Shaping a minibinder against a VOC domain-containing protein

A tryptophan in a loop is the landmark of this site, where several binder side chains gather around one large ring. The target is a VOC domain-containing protein from Actinomycetota, possibly a single domain of it, and the binder is a 77-residue miniprotein. All structures and binding effects described here are computed predictions, not laboratory measurements.

Target sequence: MILPVRDPAASAAFYQRLGFRLGRSAAGLATVSLNWFWLEFVVGEPIPSTAALAIRAGDLKSLVDEFLDAGMDAHLVGELGPTGPGRIGIRLVDPDGYQLELFNS

Starting binder: DLFIYITAPLAGLRLFGLTDAQIARLERLSDEEAGRRLERILRRRYGSDNISVTWRRDPETGDVTIFIEIDANEDNQ

Co-folded model of the target and the binder:
């Protein structure tokens, strides 16, 4: 999945806080992965309305606490709570406005 | 367990490296064939069979929404 972003290194750092592993890093390009699934950040005009990701994650309370402790509360959209039937999640926005949900079901 | 769900309009397929011409070709297929073709494209791109695509058309607006389900557990590939 290829995301046009303003700063690929900043994007990679944000997703590493979500548990992604850093892959390649170069001027104008960075990659992160969750096992064999990868995201590629390339310098370009963001298009945040074109996709939303939802990722199953374990310890949502610890992640929210880490964001608050790091002063990253601007990236949290609403609160940890129900997002669907039997689904508890937290919505996030990345540095370029790309939307994510982390959930546990 | 690592499950990833992606929801996108047709324009969001550019985030998977599809060109406008490739998207236009998918739009000429039946919805069922378009979904299966896109699933093959994504499976090839990631080298994994653990990708499922649902190509859903809203009967009222005609808008297409793409749902991608990914099982990214380490035993894939």
């Amino acid at each position: 999945m290829i995301l046009p972003v303003r700063d690929p290194a900043a994007s990679a750092a944000f997703y590493q806080r979500l548990g992604f592993r850093l892959g390649r890093s170069a001027a104008g390009l960075a990659t992160v992965s969750l096992n064999w699934f990868w995201l590629e950040f390339v310098v370009g005009e963001p298009i945040p309305s074109t996709a939303a990701l939802a990722i199953r994650a374990g310890d949502l309370k610890s992640l929210v606490d880490e964001f608050l402790d790091a002063g990253m509360d601007a990236h949290l959209v609403g609160e940890l709570g129900p997002t669907g039937p039997g689904r508890i999640g937290i919505r996030l926005v990345d540095p370029d406005g790309y939307q994510l949900e982390l959930f546990n079901s | 367990d690592l499950f990833i769900y992606i929801t996108a309009p047709l324009a969001g397929l550019r985030l998977f490296g599809l060109t406008d011409a490739q998207i236009a070709r998918l739009e000429r297929l039946s919805d069922e064939e378009a979904g299966r073709r896109l699933e093959r494209i994504l499976r090839r791109r990631y080298g994994s069979d653990n990708i499922s695509v649902t190509w859903r058309r809203d009967p009222e607006t005609g808008d297409v929404t793409i749902f991608i389900e990914i099982d990214a557990n380490e035993d894939n590939q």

The binder's first strand pairs with a target strand through backbone hydrogen bonds to A52, A54 and R56. Binder L15 and F16, in the first helix, meet the target's N-terminus, while binder Y46, S48, I51 and I70 are among the residues around target W36. Each variant makes one or more swaps in the working design, the best binder so far.

1. R14Q increases predicted affinity and enters the working design. In the binder's first helix, R14 has no lasting contact with the target, whereas Q14 rests against target I47. Binder L15 also picks up target T50. A shorter, uncharged side chain may sit more comfortably than arginine beside the hydrophobic isoleucine.

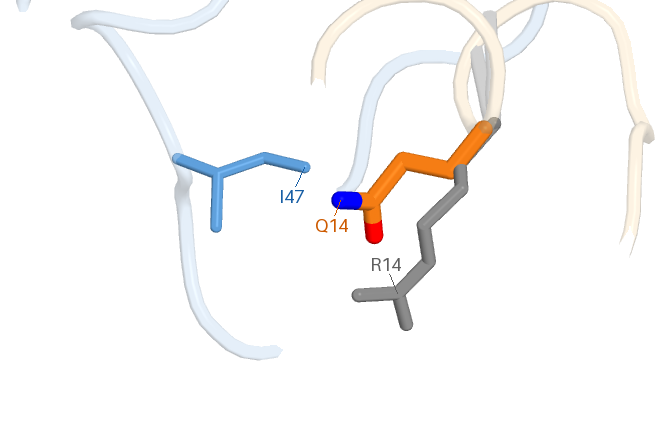
Binder swap R14Q beside target I47, with the old side chain gray, the new one orange and the target residue blue. Dashes in these pictures mark polar contacts in a single prediction; the discussion ignores those that don't recur across predictions.

2. I70G leaves computed binding about the same and is not kept. The isoleucine, in the binder's third strand, lies against target W36 and F37, while glycine only grazes W36. Other contacts shift: binder Y46 loses its hydrogen bond to the target W38 backbone, but binder Y5 and I6 gain packing with target A54 and L53. Such gains may offset the losses.

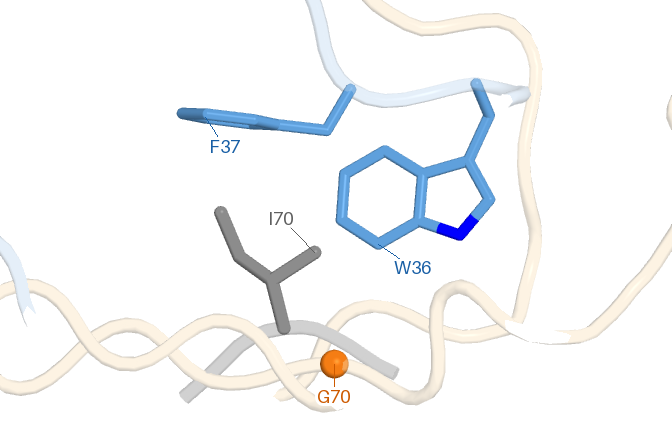
Binder swap I70G with target W36 and F37.

3. With F16L, the binder is predicted to bind worse, so F16 stays. This first-helix phenylalanine presses against target M1, which leucine hardly reaches, and neighbouring binder L15 loses its contact with M1 too. Aromatic rings pair well with methionine, and the smaller leucine probably cannot fill the same space.

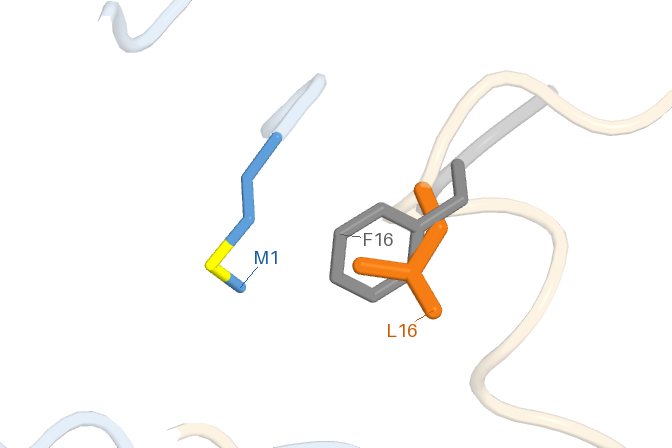
Binder swap F16L with target M1.

4. L15R+Y46Q+D71L scores far below the working design and is dropped. No reliable arrangement of the complex emerges, so only the old contacts can guide us. Binder L15 sits among target M1, L3, I47 and T50. Binder Y46, in the third helix, lies against target W36, F37 and W38, while third-strand D71 only brushes W36. Putting a charge in a largely hydrophobic patch while removing an aromatic ring could explain the fall, but the effects cannot be separated.

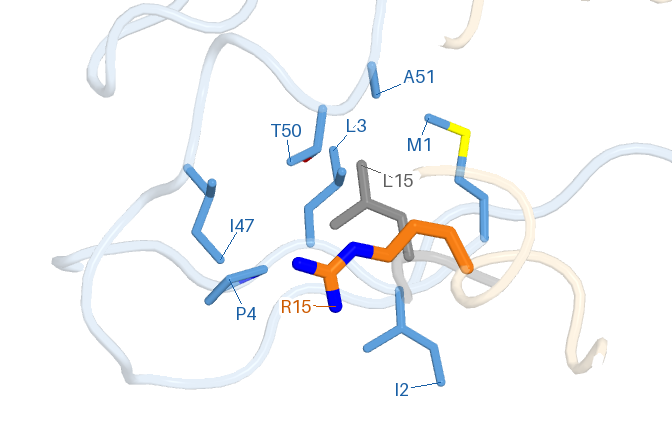
Binder swap L15R among target residues including M1, L3, I47 and T50.

5. Predicted affinity decreases sharply with I6T+L15M+R45Q, and the working design stands. This variant cannot be placed on the target with confidence either. Beforehand, binder I6 in the first strand touches target M1 and F37, binder L15 fills its patch beside M1, and third-helix R45 only skims target I2 and W38. Disturbing both hydrophobic neighbours of the methionine is a plausible cause, though no single swap can be blamed.

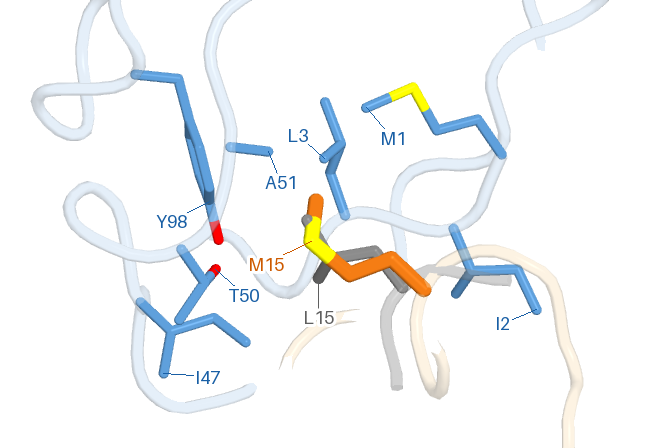
Binder swap L15M with nearby target residues including M1, I2, L3 and I47.

6. F3T+P9N+A11E is predicted to bind more tightly and becomes the working design. Binder T3 keeps the strand's backbone hydrogen bond with target R56. In the following loop, binder N9 adds a backbone hydrogen bond with target T50, and first-helix E11 leans on T50 where alanine had no steady partner. Binder Q14 and L15 let go of target I47 and T50, respectively. Unlike proline, asparagine has a backbone NH to donate, so extended pairing may contribute, although the swaps are tested only together.

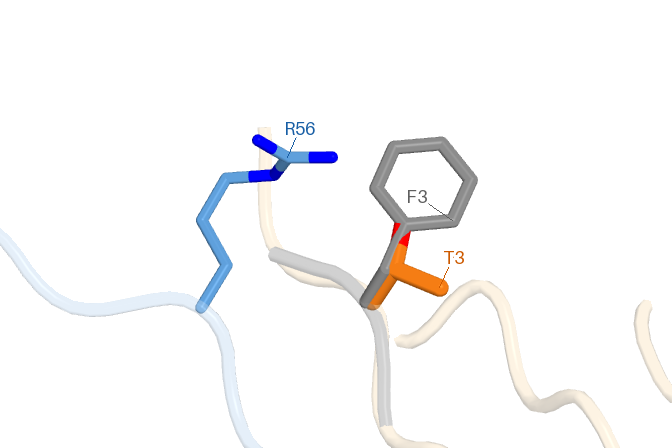
Binder swap F3T with target R56.

7. D75A makes little difference to predicted affinity and is left out. The aspartate, in the binder's C-terminal loop, has only a glancing contact with target W36, and alanine has no steady one. Binder Q77 comes to rest on W36, while binder T3 loses its backbone bond with target R56. The aspartate appears to contribute little.

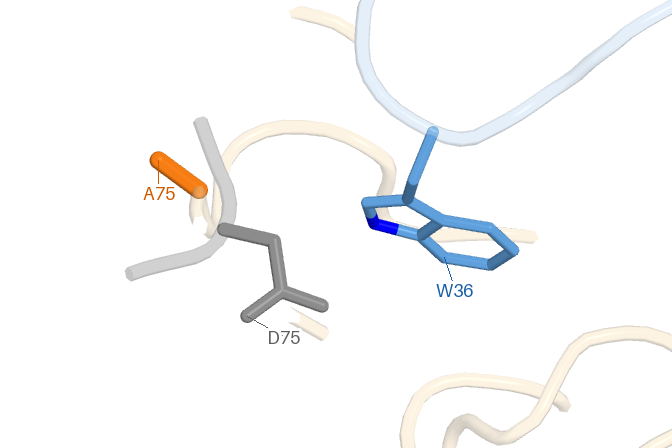
Binder swap D75A with target W36.

8. E11P scores level with the working design, which keeps E11. The glutamate lies against target T50, whereas proline only brushes T50 and I47. Binder N9 gains a hydrogen bond to the backbone of target S49, which may compensate. Proline is also often tolerated near the beginning of a helix, where this residue sits.

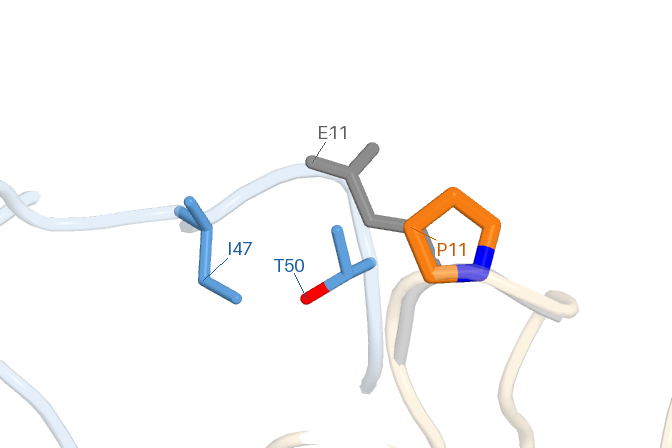
Binder swap E11P with target I47 and T50.

9. Computed binding holds steady with N9T, and the swap is not adopted. Threonine preserves this loop position's packing and backbone pairing with target T50 and adds another hydrogen bond to the T50 backbone. Binder A8, however, loses contact with target A51. Either small polar residue seems to serve, perhaps because the bond they share comes from the main chain.

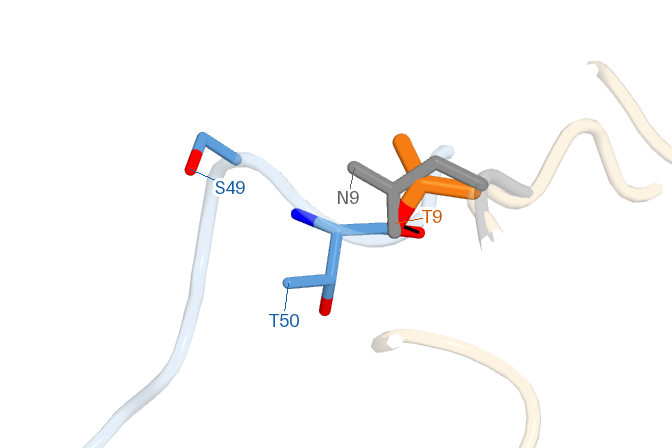
Binder swap N9T with target S49 and T50.

10. I4V+L15V+D71V is predicted to bind more weakly and is set aside. Binder V4, in the first strand, still meets target F37 and I55. Binder V15 keeps target M1 and L3 and the backbone bond with I2, but falls short of I47, and binder V71 gives up a faint contact with target W36. Despite gains along the first strand, binder Y46 loses its packing with target F37 and its bond to W38. Valine's shorter reach and poor fit to helices may matter at binder position 15, but this variant does not isolate that swap.

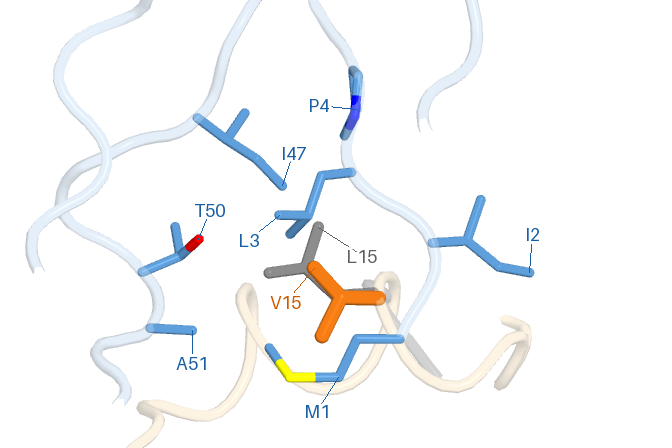
Binder swap L15V among target residues including M1, I2, L3 and I47.

11. E11T+R45Y+Y46L is predicted to bind about as well as the working design and is not carried forward. Binder T11 still touches target T50, and binder Y45 is as peripheral as the arginine was. Binder L46 loses the tyrosine's hydrogen bonds to the target M1 and W38 backbones and retains only light contact with M1 and W36. A new backbone bond from binder D71 to target W36 and packing of binder Y5 with target A54 may help, but the contacts do not fully explain why so much can be lost at no apparent cost.

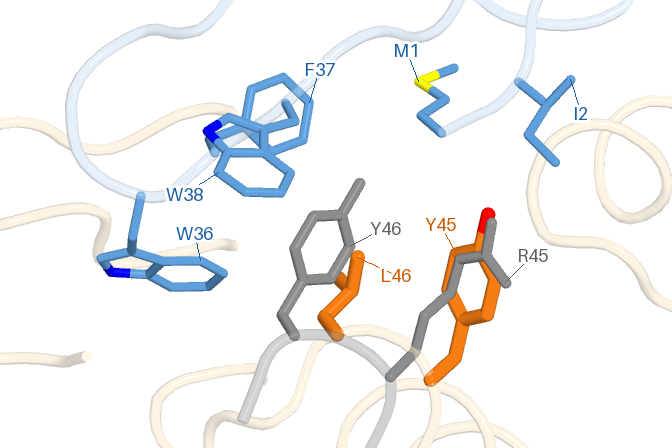
Binder swaps Y46L+R45Y with target M1, I2, W36, F37 and W38.

12. With L2I+A8S+L15Q, predicted affinity is essentially unchanged, and the working design stays. Binder I2, in the opening loop, still meets target L34 and N35, and first-strand S8 adds a hydrogen bond to the target T50 backbone. Binder Q15 loses target L3 but lies along M1, I2 and I47, with added hydrogen bonds to T50 and the I2 backbone. Glutamine seems long enough to retain much of leucine's packing while finding partners for its polar tip.

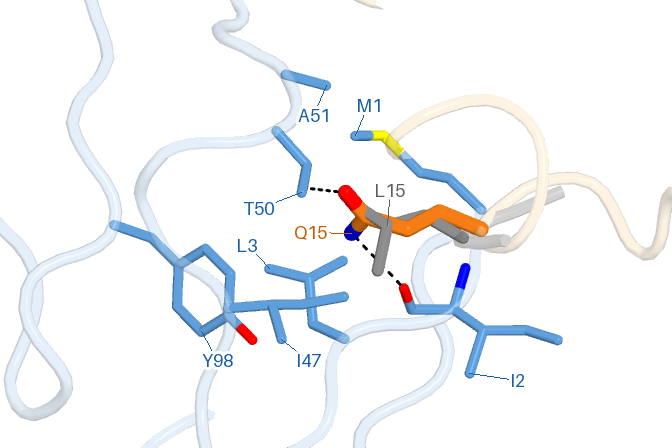
Binder swap L15Q with target residues including M1, I2, I47 and T50.

13. Computed binding goes up with A8I+N73T+E74A, which becomes the working design. Binder I8 offers target A51 a larger hydrophobic side chain. In the binder's C-terminal loop, T73 and A74 replace glancing contacts with backbone hydrogen bonds to target N35 and W36, respectively. Binder Y5 and Q14 gain packing with target A54 and I47, though binder Y46 loses its bond to target W38. A better-seated loop, fuller strand packing or both could account for the gain.

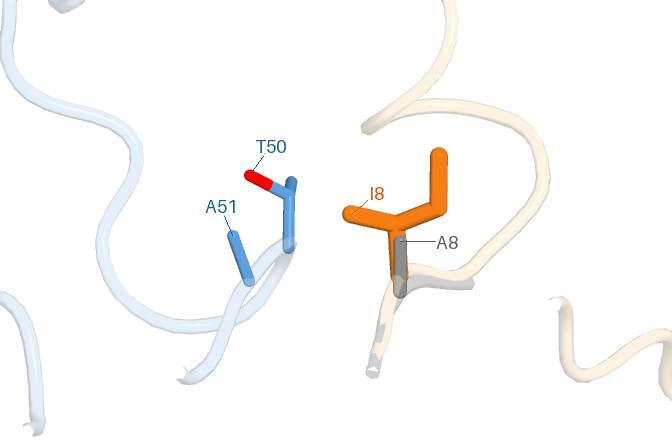
Binder swap A8I with target T50 and A51.

14. F16W+S48Y+I51L scores below the working design and is not kept. Binder W16 still covers target M1, and loop residue Y48 spreads across target W36, F37 and W38, where serine met only W36. In the binder's second strand, however, L51 loses target W36. Binder Y46 loses both W36 and its bond to target M1, and binder T3 unpairs from target R56. The bulkier rings may displace their neighbours, so that new contacts come at the expense of existing ones.

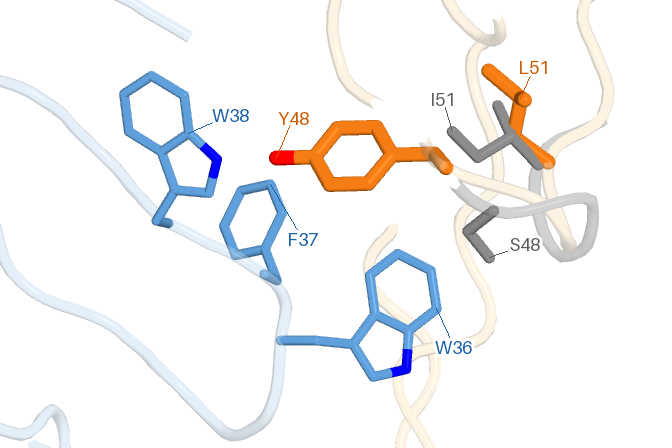
Binder swaps S48Y+I51L with target W36, F37 and W38.

15. R45I+Y46V+D71L is predicted to bind far worse, leaving the working design in place. Binder I45 and L71 have no steady target contact. Binder V46 keeps target W36 but loses F37, W38 and the hydrogen bond to M1. Binder I51 also comes off W36, and the backbone bonds from binder T73 and A74 disappear. Since a variant containing Y46L is tolerated, losing the tyrosine is an incomplete explanation, and the wider loosening around the target loop may matter more.

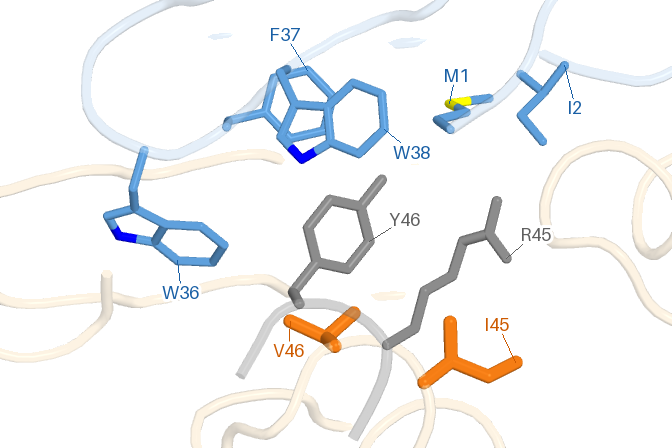
Binder swaps Y46V+R45I with target M1, I2, W36, F37 and W38.

16. With I4T+I6V+N50W, computed binding goes down steeply, and the variant is discarded. Binder T4 keeps target F37 but loses I55, while binder V6 keeps target M1 and trades F37 for L53. Binder W50, in a loop, loses the asparagine's faint contact with target W36. Binder L2, T3 and Y46 also lose contacts, although binder D1 gains a backbone bond to target R56. Smaller side chains, one of them polar, may undermine the strand's hydrophobic face, but an effect of the tryptophan cannot be excluded.

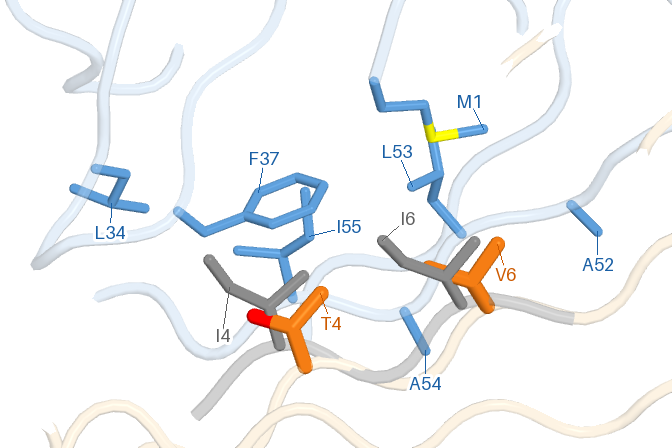
Binder swaps I6V+I4T with target residues including M1, F37, L53 and I55.

The best design overall is variant 13, which carries F3T+A8I+P9N+A11E+R14Q+N73T+E74A. It is predicted to bind far better than the starting binder, and its interface is modelled with confidence.

Final binder: DLTIYITINLEGLQLFGLTDAQIARLERLSDEEAGRRLERILRRRYGSDNISVTWRRDPETGDVTIFIEIDATADNQ

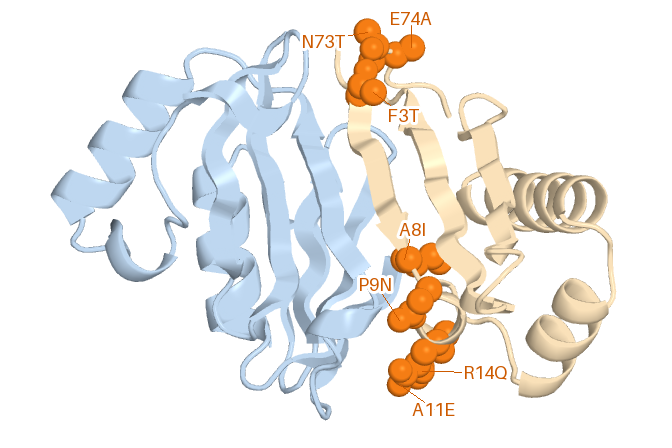
The whole final complex, with the target pale blue, the binder pale orange and side chains that differ from the start as orange spheres.

Against this target, the predictions favor a paired strand backed by hydrophobic packing. Binder positions 3, 5, 7 and 9 hydrogen-bond through the backbone to target R56, A54, A52 and T50, with asparagine or threonine serving at position 9. Isoleucines at binder positions 4, 6 and 8 cover target F37, I55, M1 and A51. In the binder's first helix, the predictions favor glutamine over arginine at 14, phenylalanine over leucine at 16, and a side chain at 15 that reaches both target M1 and I47, as leucine and glutamine do.

Around target W36, the favored arrangement combines binder Y46 and I51 with backbone hydrogen bonds from binder positions 72 to 74, while positions 70 and 75 are forgiving. The changes to avoid, on evidence from combined swaps, are smaller or polar residues at binder positions 4 and 6, arginine, methionine or valine at 15, glutamine or valine at 46, and added bulk that comes at the cost of existing contacts with the target's tryptophan loop.